# A nanobody against an Eggerthellaceae iron transporter

A protein surface made of strands and loops poses a mixed chemical problem. Its nonpolar side chains need covering, while its charged groups and exposed backbone give up water at a cost unless new partners are supplied. The site considered here, on an iron transporter from Eggerthellaceae, has all of these features.

The target sequence, possibly a single domain of the protein, is: MEVTLQGGTGKATVESPAKILADNGAMTAVIVWSSPNYDKMVVGGVEYLPVPRAGNSTFEIPVSALDVDIPIQAETTAMSEPHMIDYTLHFDSSTLK

The starting binder is a nanobody of 122 residues: QVQLQESGGGLVQAGDSLRLSCTTSGSSFRLTYFGWFRQAPGEEREFGASIDVFGDTSYADSVKGRFTISRDNAKNTVYLQMNSLKAEDTAVYYCAAYRRRFGGLRGSEEYWGQGTQVTVSS

This is the structural model for those sequences.
Amino acid sequence: MEVTLQGGTGKATVESPAKILADNGAMTAVIVWSSPNYDKMVVGGVEYLPVPRAGNSTFEIPVSALDVDIPIQAETTAMSEPHMIDYTLHFDSSTLK
Amino acid sequence: QVQLQESGGGLVQAGDSLRLSCTTSGSSFRLTYFGWFRQAPGEEREFGASIDVFGDTSYADSVKGRFTISRDNAKNTVYLQMNSLKAEDTAVYYCAAYRRRFGGLRGSEEYWGQGTQVTVSS
């Protein structure tokens, strides 16, 4: 499913298309950031930790809505201190397989 | 909820191969992301390899080309095939499992096995 990230300085991206896992009527997206420095995501007030992978930070998060901007937060450690940044994710329903 | 048990460790010589197994109990093996980590004495635990729910793998540079992670969903087992072993591969090897948690303020769960010792002599 095609996914778009907005927010921060505009330099961060996520891989698109995102892999989608369907389970118990819920969709989970695999979000792969453009950098290895993200150590936490917050989606709908719920905290998610990265899954282990070499290279870029990877998370399994819910797909709560399609074709709207979903507010999220993510913490980057690329700076001198961990820094929580506001982003939005957008999942394009026209690419749902 | 998820229990992990490693096996297959032991003492081998440099250049040998060894296969580690991680057997899981509990539900949702097919929905679980797995990793192998290792910890040498006096060192921090380090990432070795991972395999996602789709079967896609990732490796640390130090083991790439020598180690292969795989999963057998029918046997609820994750494997680490270690070839061309070196003395620096000596460590306790841990299996780890990661999956989504529903409900609560944390959406991720992490589980660890007890570890299995691998010793590579020259």

Residues are numbered sequentially along each chain, without an antibody numbering scheme. All structures and binding effects are computed, and none is measured. Each trial makes one swap in the binder and is compared with the reference, the best design up to that point.

## Trial 1: Ser58 to Ile

Ser58, in CDR2, lies against target Arg53 and hydrogen-bonds to the backbone of target Ala54. The swap to Ile is predicted to destabilize the complex severely. The model cannot place this variant reliably, so its contacts are unknown. A branched hydrocarbon probably suits this polar spot poorly.

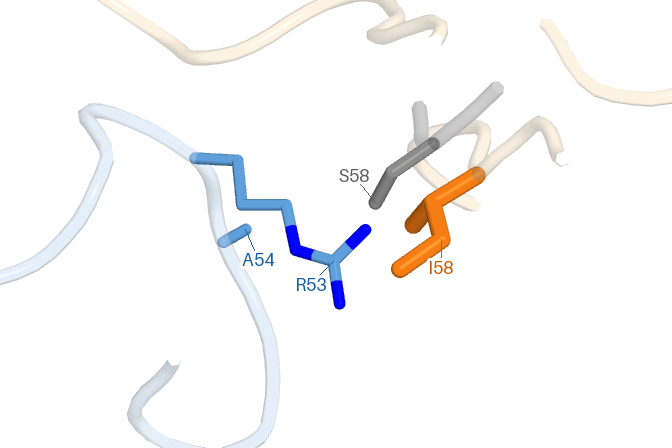
Ser58 to Ile beside target Arg53 and Ala54, with the old side chain gray, the new one orange and the target's residues blue. Here and below, any dashes link polar atoms that lie close in one sampled model; the description keeps to bonds found in a majority of the models.

## Trial 2: Ser58 to Asp

The same serine, next to target Arg53 and Ala54, becomes Asp. Predicted affinity is lower, and again no dependable pose emerges. A carboxylate might seem a natural partner for the arginine, but both results at this position suggest a need for a small, neutral hydroxyl.

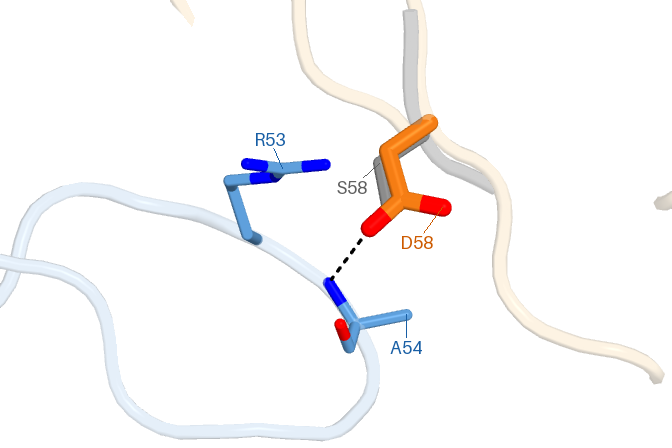
Ser58 to Asp, with target Arg53 and Ala54.

## Trial 3: Tyr33 to Arg

Tyr33, in CDR1, covers target Val51 and Pro52 and hydrogen-bonds to the proline's backbone. Arg is predicted to be tolerated, with no clear gain, and Tyr stays. The arginine keeps these contacts and adds a salt bridge to target Glu60. The cost of desolvating the charges may cancel their attraction.

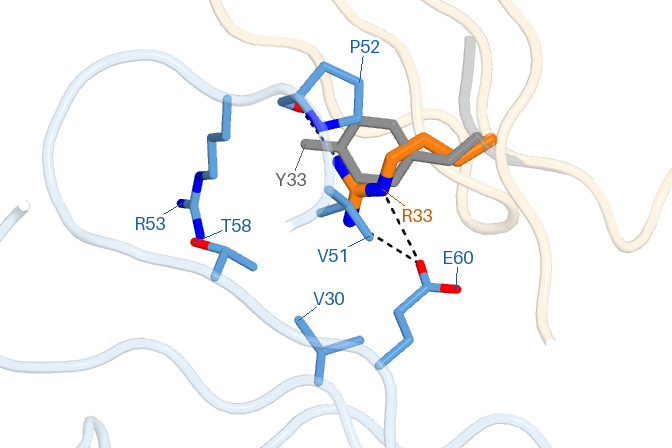
Tyr33 to Arg, near target Val51, Pro52 and Glu60.

## Trial 4: Arg100 to Trp

Arg100, in CDR3, hydrogen-bonds to target Thr28 and rests against Glu60 and Pro62. Replacing it with Trp is predicted to impair binding greatly. No trustworthy arrangement of the complex is found. A rigid, neutral indole presumably cannot stand in for a flexible cation beside an acidic residue.

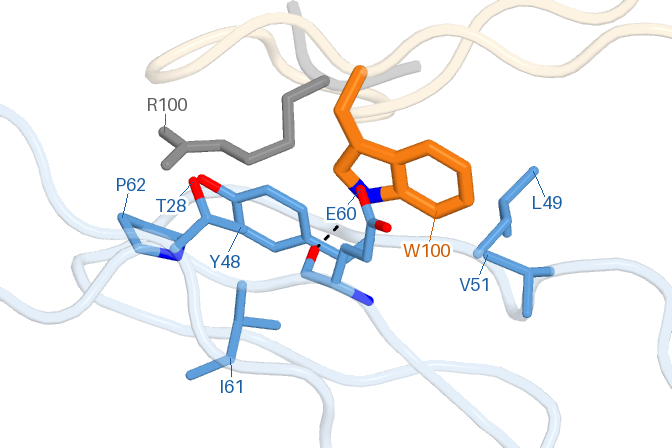
Arg100 to Trp, near target Thr28, Glu60 and Pro62.

## Trial 5: Glu110 to Tyr

Glu110, in CDR3, has no lasting contact with the target. With Tyr in its place, predicted affinity is much higher, and this design becomes the reference.

Tyr110 lies against target Leu49 and Pro52 and hydrogen-bonds to the backbone of Pro50. Tyrosine seems well matched to this loop, offering a ring for the nonpolar side chains and a hydroxyl for the backbone. The rest of the interface shifts too. Binder Tyr98 reaches target Val51, while binder Leu31 leaves target Leu21 and Asp23, and binder Tyr33 loses its hydrogen bond to target Pro52.

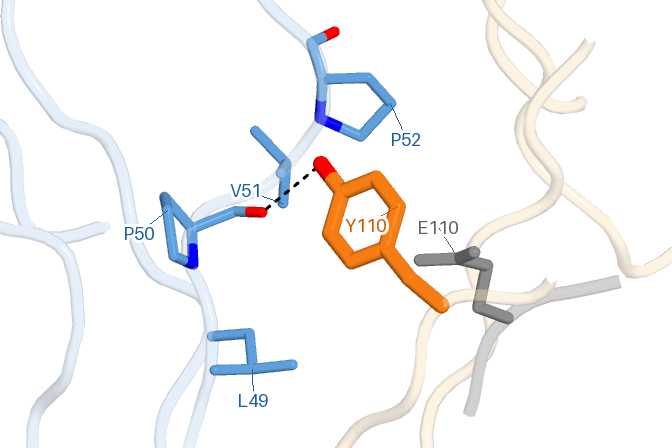
Glu110 to Tyr, along target Leu49, Pro50, Val51 and Pro52.

## Trial 6: Tyr110 to Ala

Tyr110, which touches target Leu49, Pro50 and Pro52, is cut back to Ala. The design ranks far worse, and its position on the target becomes uncertain. Ala lacks the original glutamate's charge just as Tyr does, so the earlier gain probably comes from the tyrosine's own contacts rather than from removing an acid.

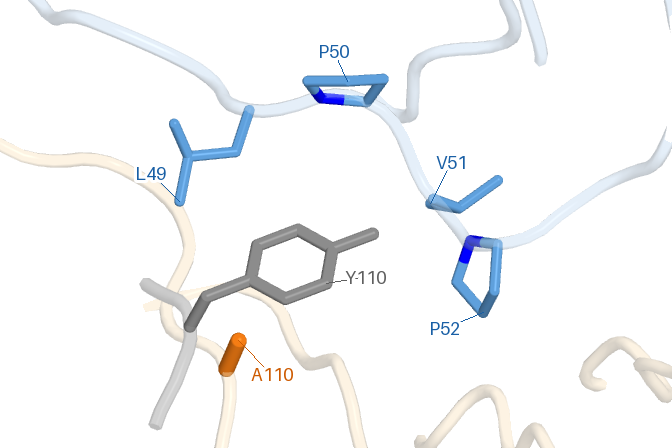
Tyr110 to Ala, along target Leu49 to Pro52.

## Trial 7: Leu105 to Met

Leu105, in CDR3, forms a backbone-to-backbone hydrogen bond with target Glu47. Met leaves predicted binding essentially unchanged, and Leu is kept. The bond persists, as expected for one that involves no side chain. Elsewhere, binder Phe54 picks up a contact with target Lys19, without evident benefit.

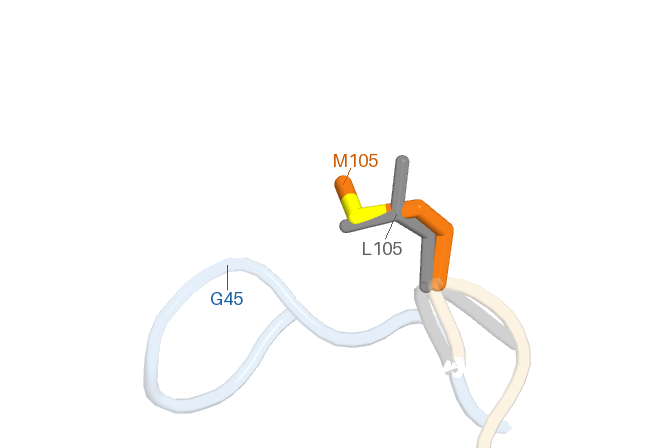
Leu105 to Met, near target Gly45.

## Trial 8: Arg100 to Trp, with Tyr110 present

In the current reference, Arg100 forms salt bridges with target Asp23 and Glu60 and hydrogen-bonds to Thr28. In this setting, Trp is predicted to be damaging, though less so than before. The indole settles against target Thr28, Tyr48, Glu60, Ile61 and Pro62, but the salt bridges and hydrogen bond disappear. Broader packing apparently does not repay the loss of those polar interactions.

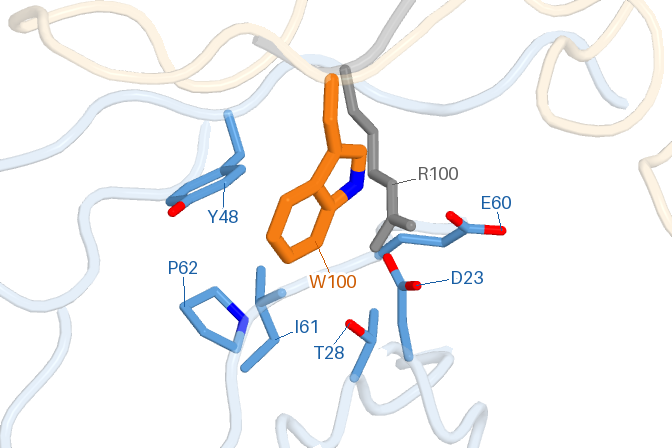
Arg100 to Trp, among target Asp23, Thr28, Tyr48, Glu60, Ile61 and Pro62.

## Trial 9: Ser50 to Thr

Ser50, in CDR2, sits against target Pro52 and hydrogen-bonds to its backbone. Thr adds only a methyl group, yet it is predicted to destabilize the complex strongly.

The threonine keeps the serine's contacts, but its neighbors move. Binder Phe47 loses target Pro52, and binder Ser58 loses target Arg53. Binder Val53 and Phe54 gain contacts with target Leu21 and Lys19, respectively. The methyl may disturb a close fit around the proline, although the contacts alone hardly explain so large a penalty.

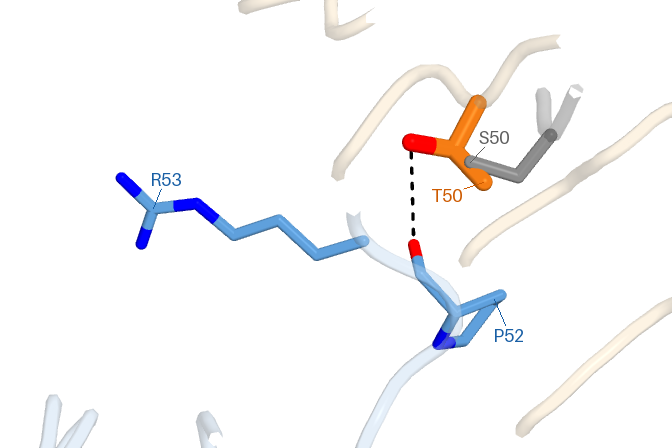
Ser50 to Thr, beside target Pro52 and Arg53.

## Trial 10: Val53 to Arg

Binder Val53, in CDR2, touches target Leu21 in the starting design but has no persistent contact in the reference. Arg is predicted to improve binding, and the new reference carries it along with Tyr110. The arginine forms a salt bridge with target Asp23. Its length and charge probably let it engage an acid that valine cannot.

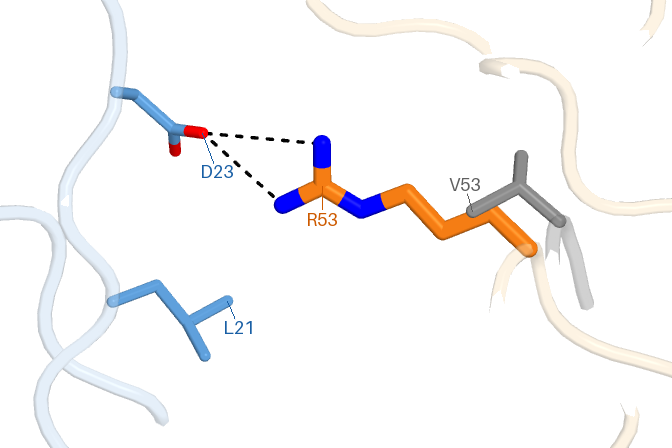
Binder Val53 to Arg, near target Leu21 and Asp23.

## Trial 11: Leu105 to Pro

Leu105, held to target Glu47 through the backbone, now becomes Pro. The variant ranks level with the reference and is not adopted. The hydrogen bond survives. Since proline has no amide hydrogen to donate, the binder presumably contributes its carbonyl oxygen.

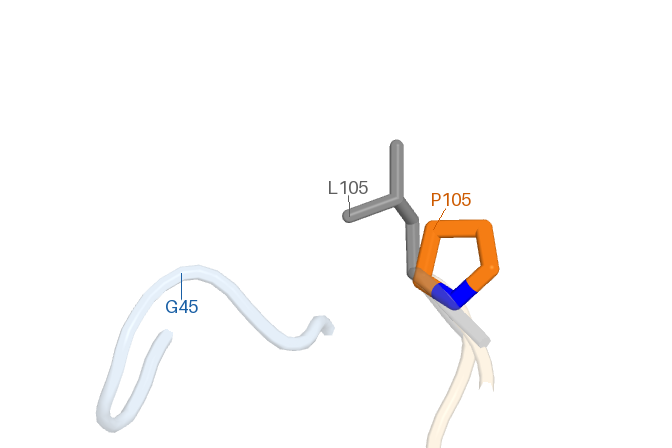
Leu105 to Pro, near target Gly45.

## Trial 12: Leu31 to Ile

Leu31, in CDR1, no longer holds any regular contact with the target. Predicted affinity with Ile is much the same, so Leu remains. Ile also stays clear of the target. Binder Tyr98 gains a hydrogen bond to the backbone of target Leu49, and binder Arg100 gains a salt bridge to target Glu60, but these bring no net advantage.

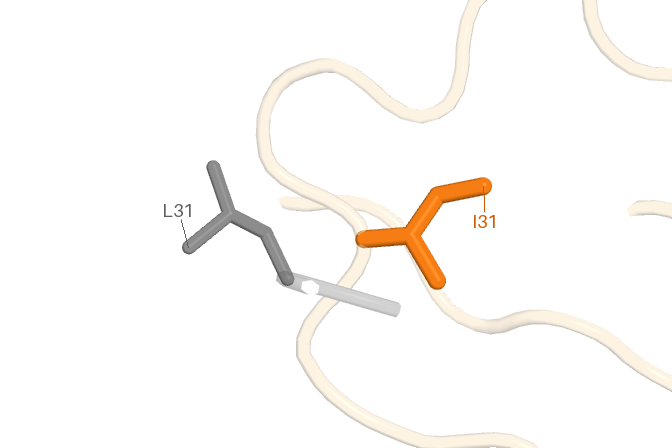
Leu31 to Ile, with no target residue close enough to draw.

## Trial 13: Ser50 to Tyr

Ser50, hydrogen-bonded to the backbone of target Pro52, is exchanged for Tyr. This swap is predicted to be highly damaging, and the model finds no convincing way to seat the binder. Both Thr and Tyr retain a hydroxyl, so the likely constraint is space, with little room for anything larger than serine.

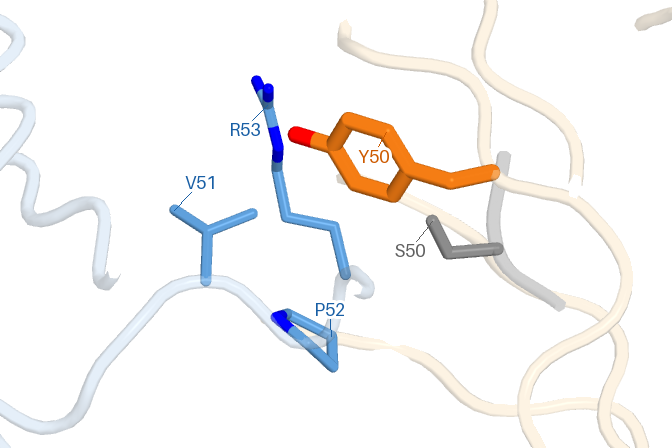
Ser50 to Tyr, beside target Val51, Pro52 and Arg53.

## Trial 14: Arg30 to Gly

Arg30, in CDR1, does not consistently reach the target. Gly is predicted to be neutral and is not carried forward. It makes no contact either, suggesting that a positive charge adds little without a partner nearby.

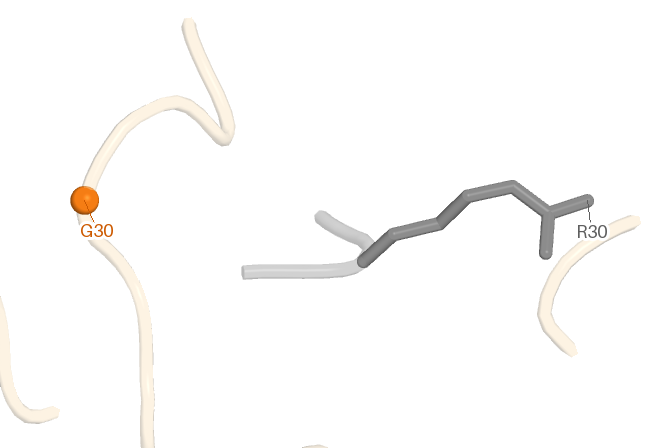
Arg30 to Gly, with the old binder laid onto the new pose and no target residue close enough to draw.

## Trial 15: Arg106 to Tyr

Arg106, in CDR3, begins with a salt bridge to target Glu47, but in the reference it only grazes Val46 and Glu47. Tyr neither improves nor impairs predicted binding, and Arg is retained. The new ring rests against target Glu47, probably trading one marginal contact for another.

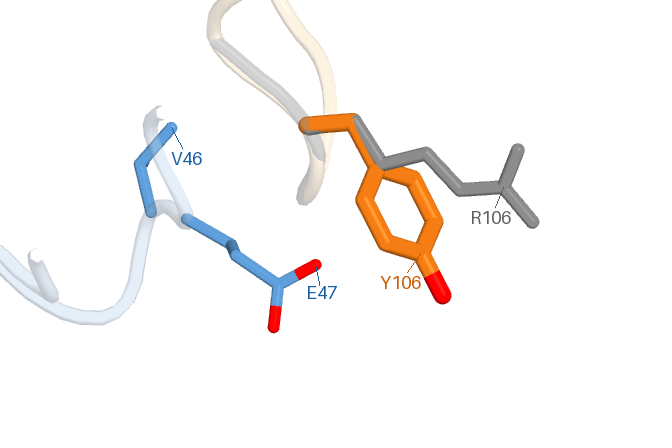
Arg106 to Tyr, beside target Val46 and Glu47.

## Trial 16: Ser28 to Thr

Binder Ser28, in CDR1, lies away from the interface. The Thr variant ranks alongside the reference, which stands. Thr also remains out of contact, which likely explains why an added methyl is harmless here, unlike at binder position 50.

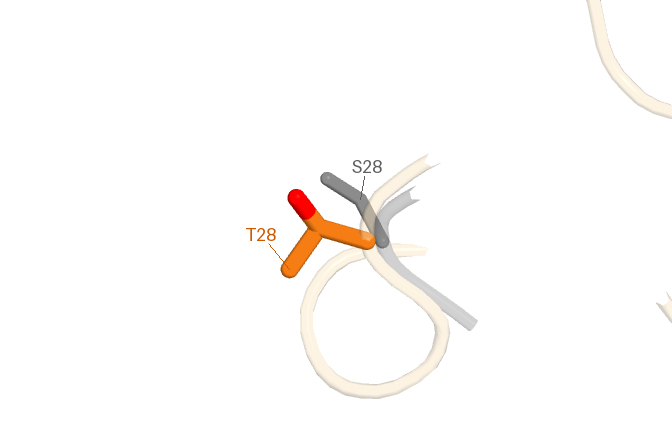
Binder Ser28 to Thr, with no target residue close enough to draw.

## Trial 17: Leu105 to Lys

Lys replaces Leu105, the backbone partner of target Glu47. Predicted affinity holds steady, and the swap is set aside. The backbone bond remains, and the new amine forms no salt bridge with the glutamate.

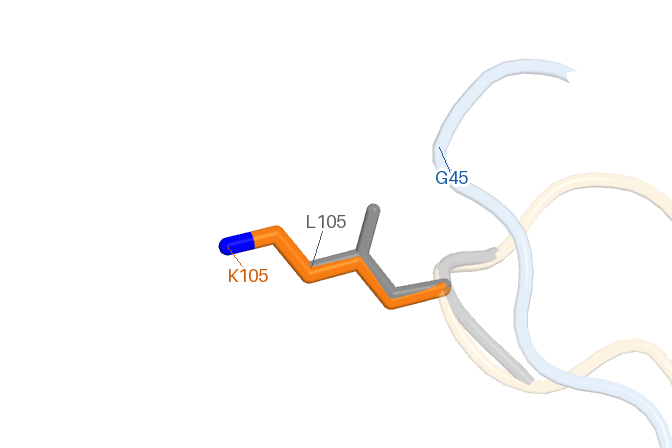
Leu105 to Lys, near target Gly45.

## Trial 18: Phe102 to Ser

Phe102, in CDR3, makes no sustained contact with the target. Ser is predicted to be tolerated, but offers no reason to change the reference. It too leaves the target untouched, so the ring appears to contribute little to recognition.

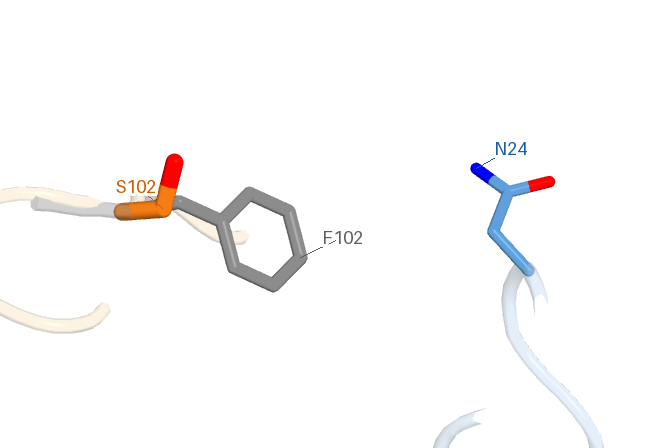
Phe102 to Ser, near target Asn24.

## Trial 19: Leu105 to Arg

Leu105, bonded through its backbone to target Glu47, is changed to Arg. The predicted stability of the complex hardly moves, and Leu stays. Only the backbone bond is seen, as with Met, Pro and Lys, so this position seems indifferent to side-chain chemistry.

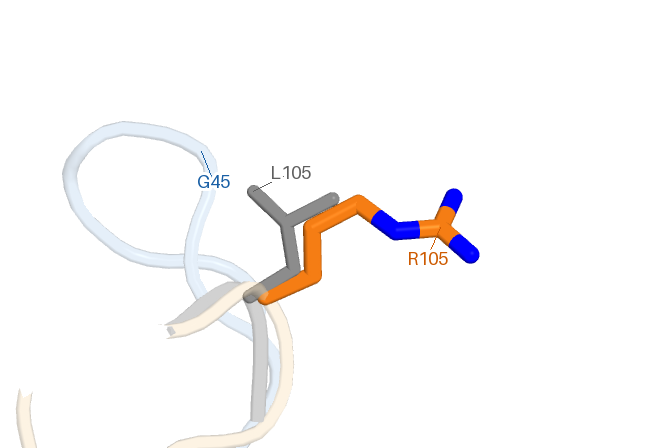
Leu105 to Arg, near target Gly45.

## The resulting design

The best design carries Glu110 to Tyr and Val53 to Arg. It ranks far better than the starting nanobody, and its interface is predicted with confidence.

Its sequence is: QVQLQESGGGLVQAGDSLRLSCTTSGSSFRLTYFGWFRQAPGEEREFGASIDRFGDTSYADSVKGRFTISRDNAKNTVYLQMNSLKAEDTAVYYCAAYRRRFGGLRGSEYYWGQGTQVTVSS

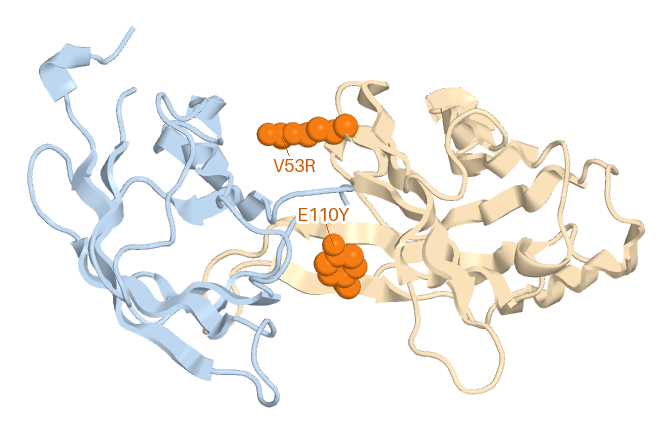
The final complex, with the target pale blue, the binder pale orange and the side chains that differ from the start as orange spheres.

## What this target wants from a binder

The predictions favor an aromatic enclosure around the target loop from Leu49 to Ala54, centered on Pro52. Binder Tyr33, Phe37, Phe47, Tyr98 and Tyr110 supply it. Tyr110, which both covers the loop and bonds to its backbone, gives the largest predicted gain. Position 33 also accepts Arg, while the other rings are untested. Within this enclosure, the predictions favor serine at binder positions 50 and 58, where it hydrogen-bonds to the target backbone.

Beside the loop, long cationic side chains are preferred. Binder Arg53 and Arg100 pair with target Asp23, and Arg100 also bonds to target Thr28. Binder Leu105, Gly107 and Ser108 hold the target backbone at Glu47 and Leu49, with wide freedom of side chain at 105. The swaps at binder positions 28, 30, 31, 102 and 106 make little predicted difference.

The changes to avoid, by these predictions, are added bulk at binder position 50, a hydrophobic or acidic replacement at 58, a large neutral ring at 100, and loss of the ring at 110.